Side-chain swaps in a minibinder against an HTH arsR-type domain-containing protein

Target, an HTH arsR-type domain-containing protein: MNLPRPIPAELAELIAARLRVIGDPTRIRLLDVLRDGEQSVQQLTEALGTSQQNASKHLGVLHAAGIVSRRKEGTSAFYAVADKTVYELCEQVCGSLHAQFAELTALVEGAGPVTPARRAG

Starting binder: PSRSELEELLKYLEDRKDEVQDFYDEIDAGSDELDEDDKRILAVLQDIIDELQSAIDAVKEELAQ

Co-folded model of the target and the binder:
């Protein structure tokens, strides 16, 4: 599906809101662990090294947004990815960042220090 | 979509909005002091609630035709 041109203002608001759901380091790390399949809240907290309360809040946000599904079993909650397109988004952003960092690295290494004049100096 | 399908969609959206609102209220009421992370979470949940309300309004408008 291609973005309309121009993007209607209402659609821009929806896209921005979805990006704000995903745009949190804790939620990105939770989604990363969930690549391995369904995980309990305990497994997710251990993987991230965060409190169970903190992980549960962020998982609740992802669940409210429909990005993960939740299954309760006794006193335990289990989560799985429901919308795998979030990984495609993260991969595109990662690729963009990698290309940008590679360009900056090439500039630093190609010039030596940013001041190759230090070599002349 | 049939009127019956729209009524089912409306019920689903309203139930889901209520569920997200309950979660919002739990976070908002669950601490004597909201830290900055909680404030950001509440803001995102409010976005989701607003989106659900907009969808609810659109379905109601369709049903009124």
């Amino acid at each position: 599906m291609n973005l309309p041109r121009p993007i209607p203002a209402e659609l821009a608001e929806l896209i921005a809101a979805r990006l704000r759901v995903i745009g949190d380091p804790t939620r990105i790390r939770l989604l990363d662990v969930l690549r391995d399949g369904e995980q309990s809240v305990q497994q997710l907290t251990e993987a991230l090294g965060t409190s169970q309360q903190n992980a549960s809040k962020h998982l609740g946000v992802l669940h409210a947004a429909g990005i993960v599904s939740r299954r309760k079993e006794g006193t335990s909650a289990f989560y799985a990815v429901a919308d795998k397109t979030v990984y495609e988004l993260c991969e595109q952003v990662c690729g963009s960042l990698h290309a940008q960092f590679a360009e900056l690295t090439a500039l630093v290494e190609g010039a030596g220090p940013v001041t190759p004049a230090r070599r002349a100096g | 979509p049939s009127r019956s399908e729209l009524e089912e969609l409306l019920k689903y959206l309203e139930d889901r909005k209520d569920e997200v609102q309950d979660f919002y209220d739990e976070i908002d009421a669950g601490s004597d002091e909201l830290d900055e992370d909680d404030k950001r979470i509440l803001a995102v949940l409010q976005d989701i609630i607003d989106e659900l309300q907009s969808a609810i309004d659109a379905v109601k408008e369709e049903l009124a035709q």

All structures and outcomes here were computed by prediction, and none was measured in an assay.

Round 1. Phe23Ala removed a ring on the binder's first helix that packed against the target's Lys57, Gly60 and Val61. The predicted interface was far poorer than that of the incumbent (the best design so far, here the starting one). No reliable complex emerged, probably because a methyl group could not cover the flat surface around Gly60.

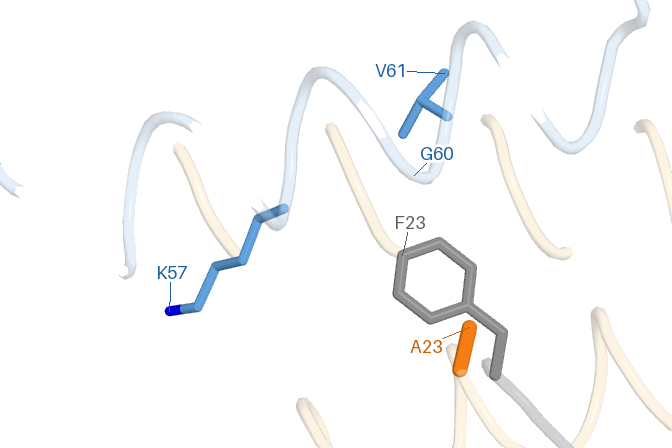
Phe23Ala beside Lys57, Gly60 and Val61, with the old side chain gray, the new one orange and target residues blue. Each close-up shows one of several predicted models, with close polar atoms joined by dashes; only those that persist from model to model count as bonds in the text.

Round 2. Phe23Gly/Val44Met changed the same ring and a second-helix valine that lay against the target's Arg20 and Val21. With both in place, the binder was predicted to bind far more weakly and had no dependable placement. Losing the ring could have sufficed, so the methionine's effect remained unknown.

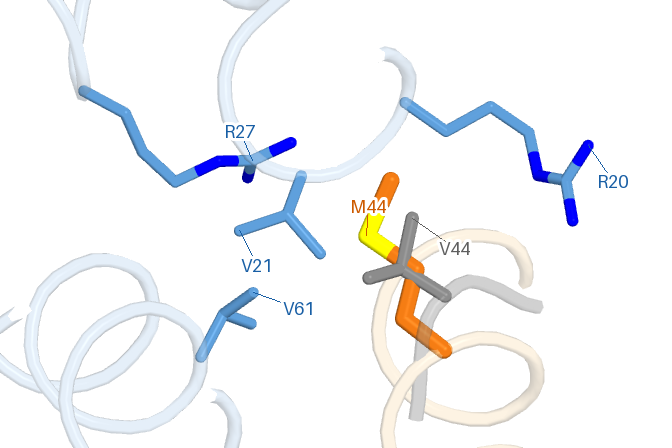
Val44Met near target Arg20, Val21, Arg27 and Val61.

Round 3. Leu45Gln replaced a second-helix leucine in contact with the target's Val61. Predicted affinity fell sharply, and the binder could not be docked with confidence. A polar amide was presumably a poor substitute in a hydrophobic contact.

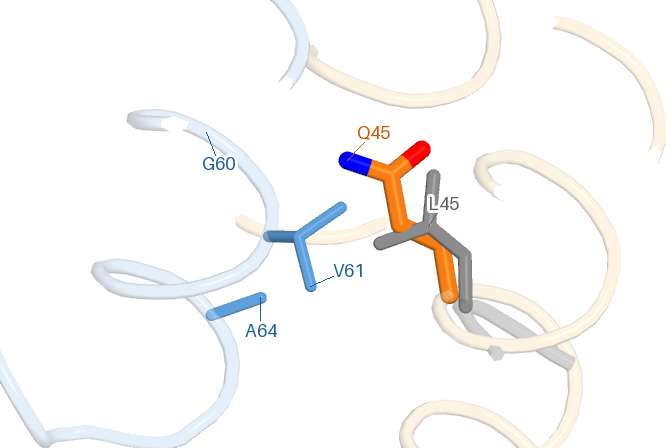
Leu45Gln near target Gly60, Val61 and Ala64.

Round 4. Val20Lys/Phe23Thr altered the first-helix valine resting on the target's Ala64, along with the ring over Gly60. Given these swaps, the model expected greatly diminished binding and offered no trustworthy arrangement. Either a charge on a nonpolar patch or the missing ring could have been responsible.

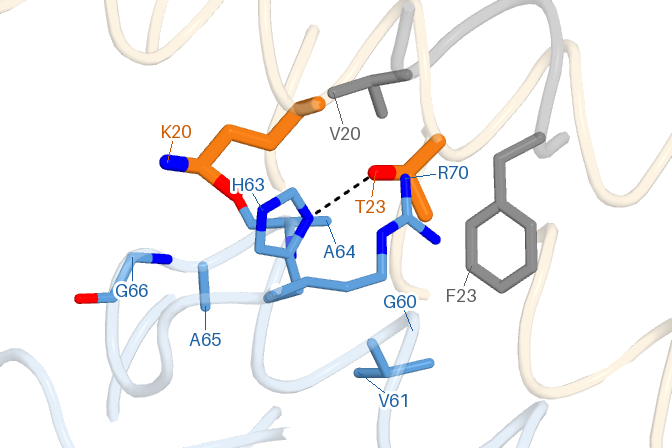
Val20Lys/Phe23Thr near target Gly60, Val61, His63, Ala64 and Ala65.

Round 5. Glu19Phe/Ile48Phe replaced a first-helix glutamate salt-bridged to the target's Arg70 and a second-helix isoleucine packed on its Ala64 and Ala65. The modelled interface was far worse than the incumbent's, with no well-defined binding mode. The lost charge pair and crowding at position 48 were both possible causes.

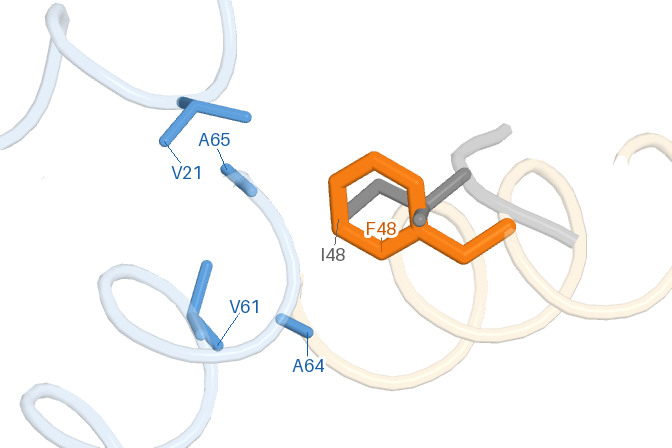
Ile48Phe near target Val21, Val61, Ala64 and Ala65.

Round 6. Arg40Glu/Leu52Tyr changed two second-helix residues that had no consistent contact with the target. The resulting binder was predicted to bind better and became the incumbent. Glu40 formed a salt bridge with the target's Arg27, despite lying near its like-charged Asp24, while Tyr52 grazed Ala64. The binder's Arg16 also gained a hydrogen bond to the target's His63 backbone. The charge reversal plausibly helped, but neither swap was tested alone.

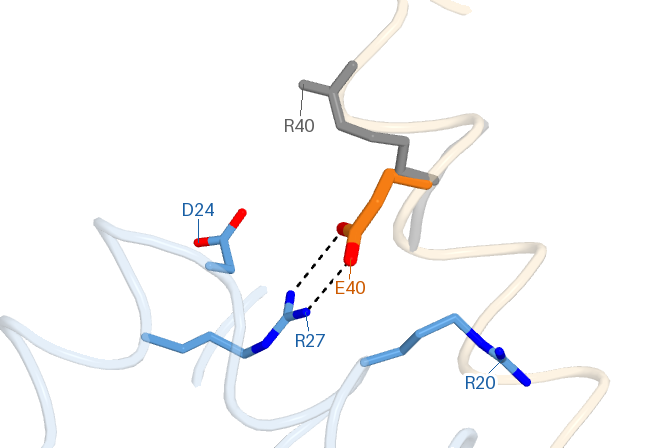
Arg40Glu near target Arg20, Asp24 and Arg27.

Round 7. Leu9Arg/Asp47Glu altered a first-helix leucine with no lasting target contact and a second-helix aspartate that touched the target's Ala17 and paired with its Arg20. Computed affinity improved, and both swaps were carried forward. Glu47 kept the salt bridge but not the Ala17 contact, and Arg9 made no stable contact. These contacts did not explain the gain.

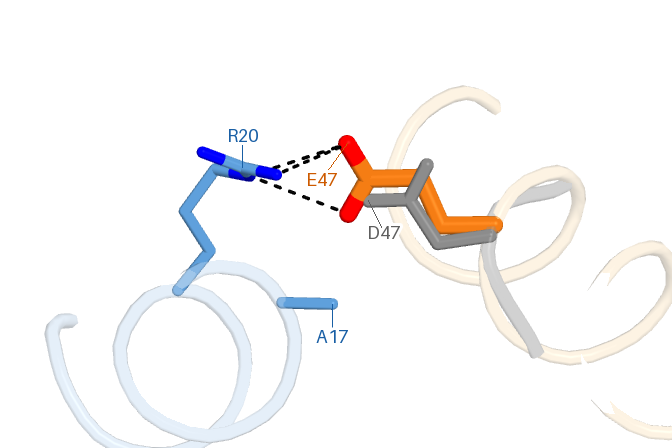
Asp47Glu near target Ala17 and Arg20.

Round 8. Val20Tyr/Asp37Ser replaced the valine on the target's Ala64 and a second-helix aspartate that hydrogen-bonded to its His58, close to Asp24. Expected binding was much diminished. The binder shifted, with Tyr20 lying against the target's Val21, Ala64 and Ala65 and Ser37 only brushing Asn54. New packing appeared along the first helix, but Glu19 lost the target's Arg70 and Arg16 lost the His63 backbone. The bulky tyrosine may have displaced the helix, although the lost His58 bond could also have contributed.

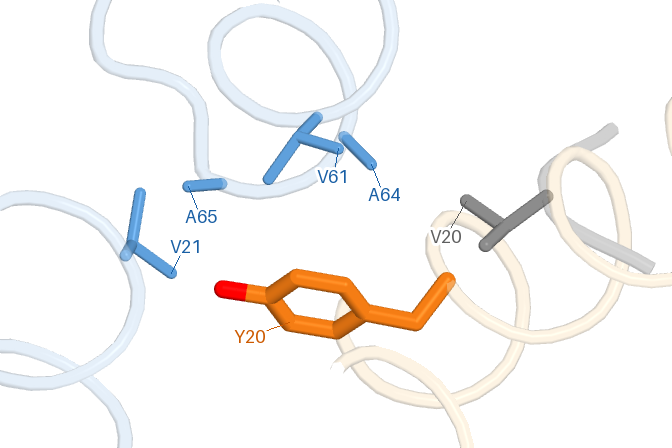
Val20Tyr near target Val21, Val61, Ala64 and Ala65.

Round 9. Asp37Glu lengthened the acid bonded to the target's His58. The predicted interface was about equal to the incumbent's, and the swap was not kept. Glu37 preserved the hydrogen bond, packed against His58 and no longer sat close to Asp24. Either acid apparently served, and easing the like-charge approach brought no evident benefit.

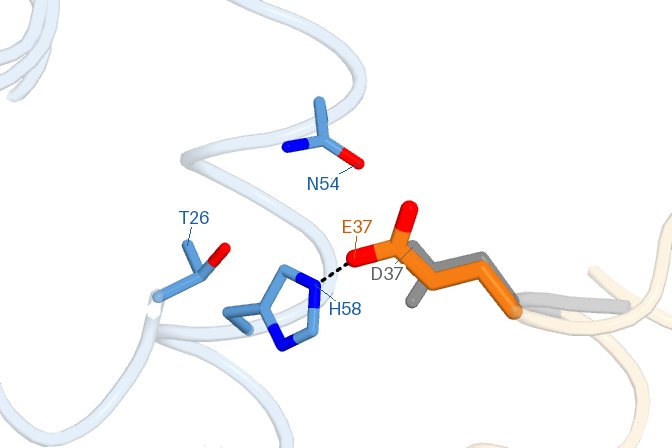
Asp37Glu near target Thr26, Asn54 and His58.

Round 10. Ile41Val/Glu51Pro changed two second-helix residues, the first packed on the target's Lys57, His58 and Val61 and the second on its Leu14. With these in place, the binder was predicted to bind less well. Val41 no longer reached His58, while Pro51 still touched Leu14. The binder's Asp37 gained a salt bridge to Lys57, but Arg16 and Tyr52 lost hydrogen bonds to the target backbone at His63 and Ala64, respectively. Reduced packing, helix distortion by proline or both may have been the cause.

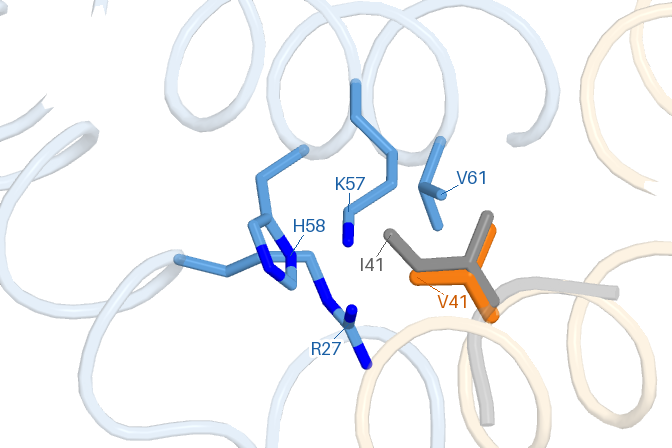
Ile41Val near target Lys57, His58 and Val61.

Round 11. Phe23Val/Glu40Pro removed the ring over the target's Lys57, Gly60 and Val61 and the acid paired with its Arg27. Modelled affinity dropped steeply, and no credible complex was found. This fitted the earlier ring removals, though a proline within the helix and the lost salt bridge were further likely liabilities.

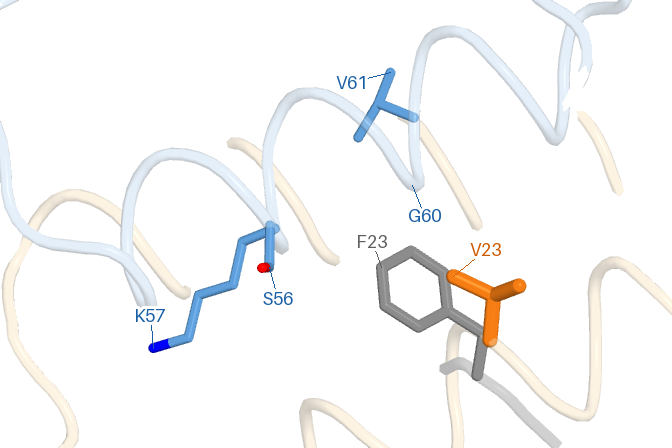
Phe23Val near target Ser56, Lys57, Gly60 and Val61.

Round 12. Phe23Tyr added a hydroxyl to that same ring. The model expected diminished binding, though the loss was smaller than with the nonaromatic replacements. Tyr23 packed on the target's Gly60 and Ala64 and hydrogen-bonded to His63 and Arg70, but left Lys57 and Val61. The hydroxyl seemingly drew the ring toward polar partners that did not repay the lost packing.

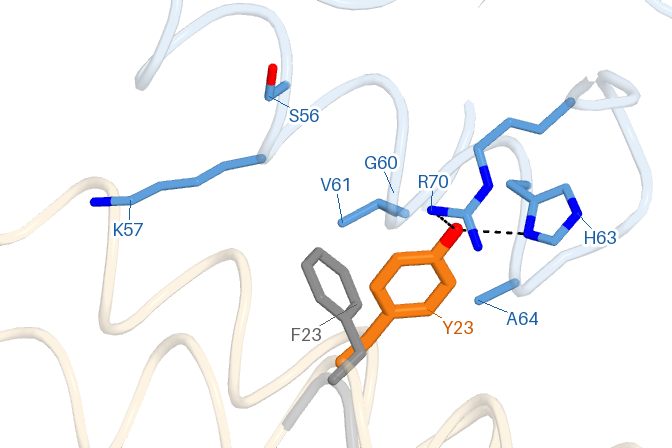
Phe23Tyr near target Lys57, Gly60, Val61, His63, Ala64 and Arg70.

Round 13. Glu47Asp/Glu61Ala shortened the acid paired with the target's Arg20 and replaced a second-helix glutamate that had no regular target contact. The computed interface roughly matched that of the incumbent, which was retained. Asp47 held the salt bridge and touched the target's Ala17, while the binder's Ala61 stayed out of the interface. This suggested that length mattered little at position 47 and cast doubt on Asp47Glu as the source of the gain in round 7.

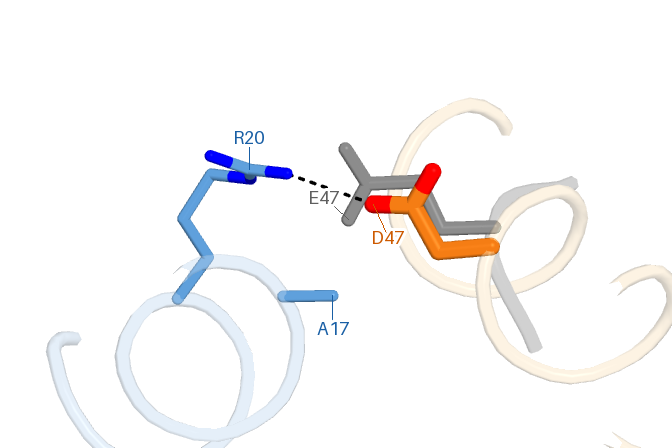
Glu47Asp near target Ala17 and Arg20.

Round 14. Ile48Phe, now alone, replaced an isoleucine nestled against the target's Val21, Ala64 and Ala65. The binder was predicted to bind far worse, and its position became uncertain. The ring was probably too large for this site, and could by itself have accounted for round 5.

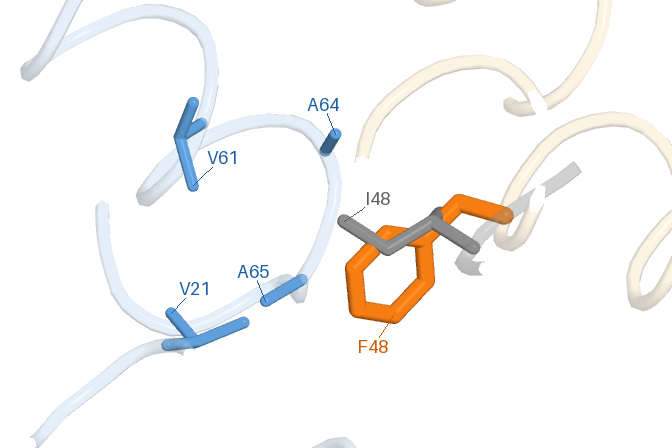
Ile48Phe near target Val21, Val61, Ala64 and Ala65.

Round 15. Val20Ile added one carbon to the side chain on the target's Ala64. Predicted affinity was essentially maintained, and the incumbent stood. Ile20 made the same contact, while the binder's Tyr52 lost its hydrogen bond to the Ala64 backbone. The extra bulk appeared to be tolerated without being useful.

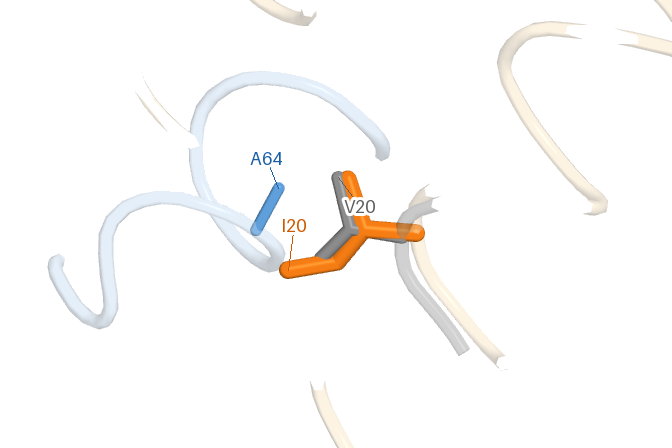
Val20Ile beside target Ala64.

Round 16. Val20Thr exchanged a methyl for a hydroxyl at that same contact with the target's Ala64. Given this swap, the model expected improved binding, and the design became the incumbent. Thr20 still packed on Ala64, and the binder's Arg16 gained a further hydrogen bond to the target's His63. Threonine formed no new bond itself, so the benefit may have been indirect.

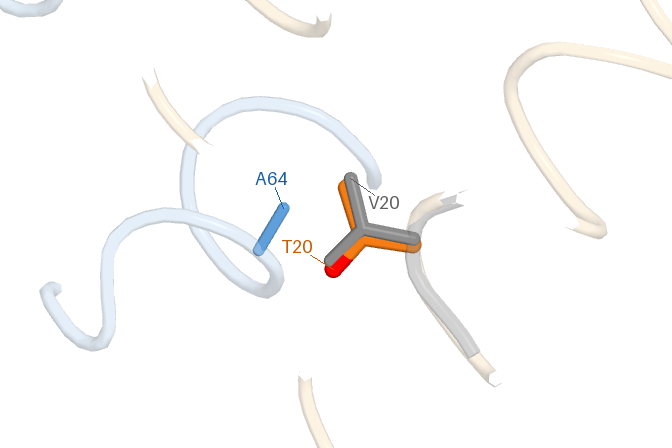
Val20Thr beside target Ala64.

The best design overall carried Leu9Arg/Val20Thr/Arg40Glu/Asp47Glu/Leu52Tyr. Its interface was modelled with confidence, and it was predicted to bind far better than the starting binder.

Final binder: PSRSELEERLKYLEDRKDETQDFYDEIDAGSDELDEDDKEILAVLQEIIDEYQSAIDAVKEELAQ

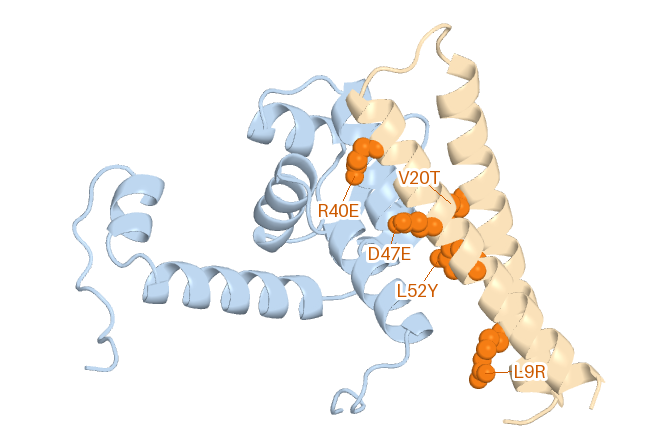
The final complex, with the target pale blue, the binder pale orange and side chains that differ from the start as orange spheres.

For this target, the predictions favor a closely fitted hydrophobic core. Binder position 23 suits phenylalanine, lying over the target's Lys57 and Gly60. Leu45 against the target's Val61 and Ile48 against its Val21, Ala64 and Ala65 suit aliphatic side chains. The binder's Ile41 and Val44 complete this core, although neither was varied alone. Position 20 suits a compact, branched residue on the target's Ala64, with threonine preferred to valine or isoleucine.

Around the core, the favored design sets binder acids at 19, 38, 40 and 47 against the target's Arg70, Lys57, Arg27 and Arg20, respectively, and another at 37 against His58. Aspartate and glutamate appear interchangeable at 37 and 47. The binder's Arg16 and Tyr52 add hydrogen bonds at the target's His63 and Ala64.

The predictions argue most clearly against removing or hydroxylating the ring at 23, placing a polar amide at 45 and enlarging 48 to phenylalanine. Lysine or tyrosine at 20 and prolines in the second helix also look unfavorable, but each was seen only alongside another swap.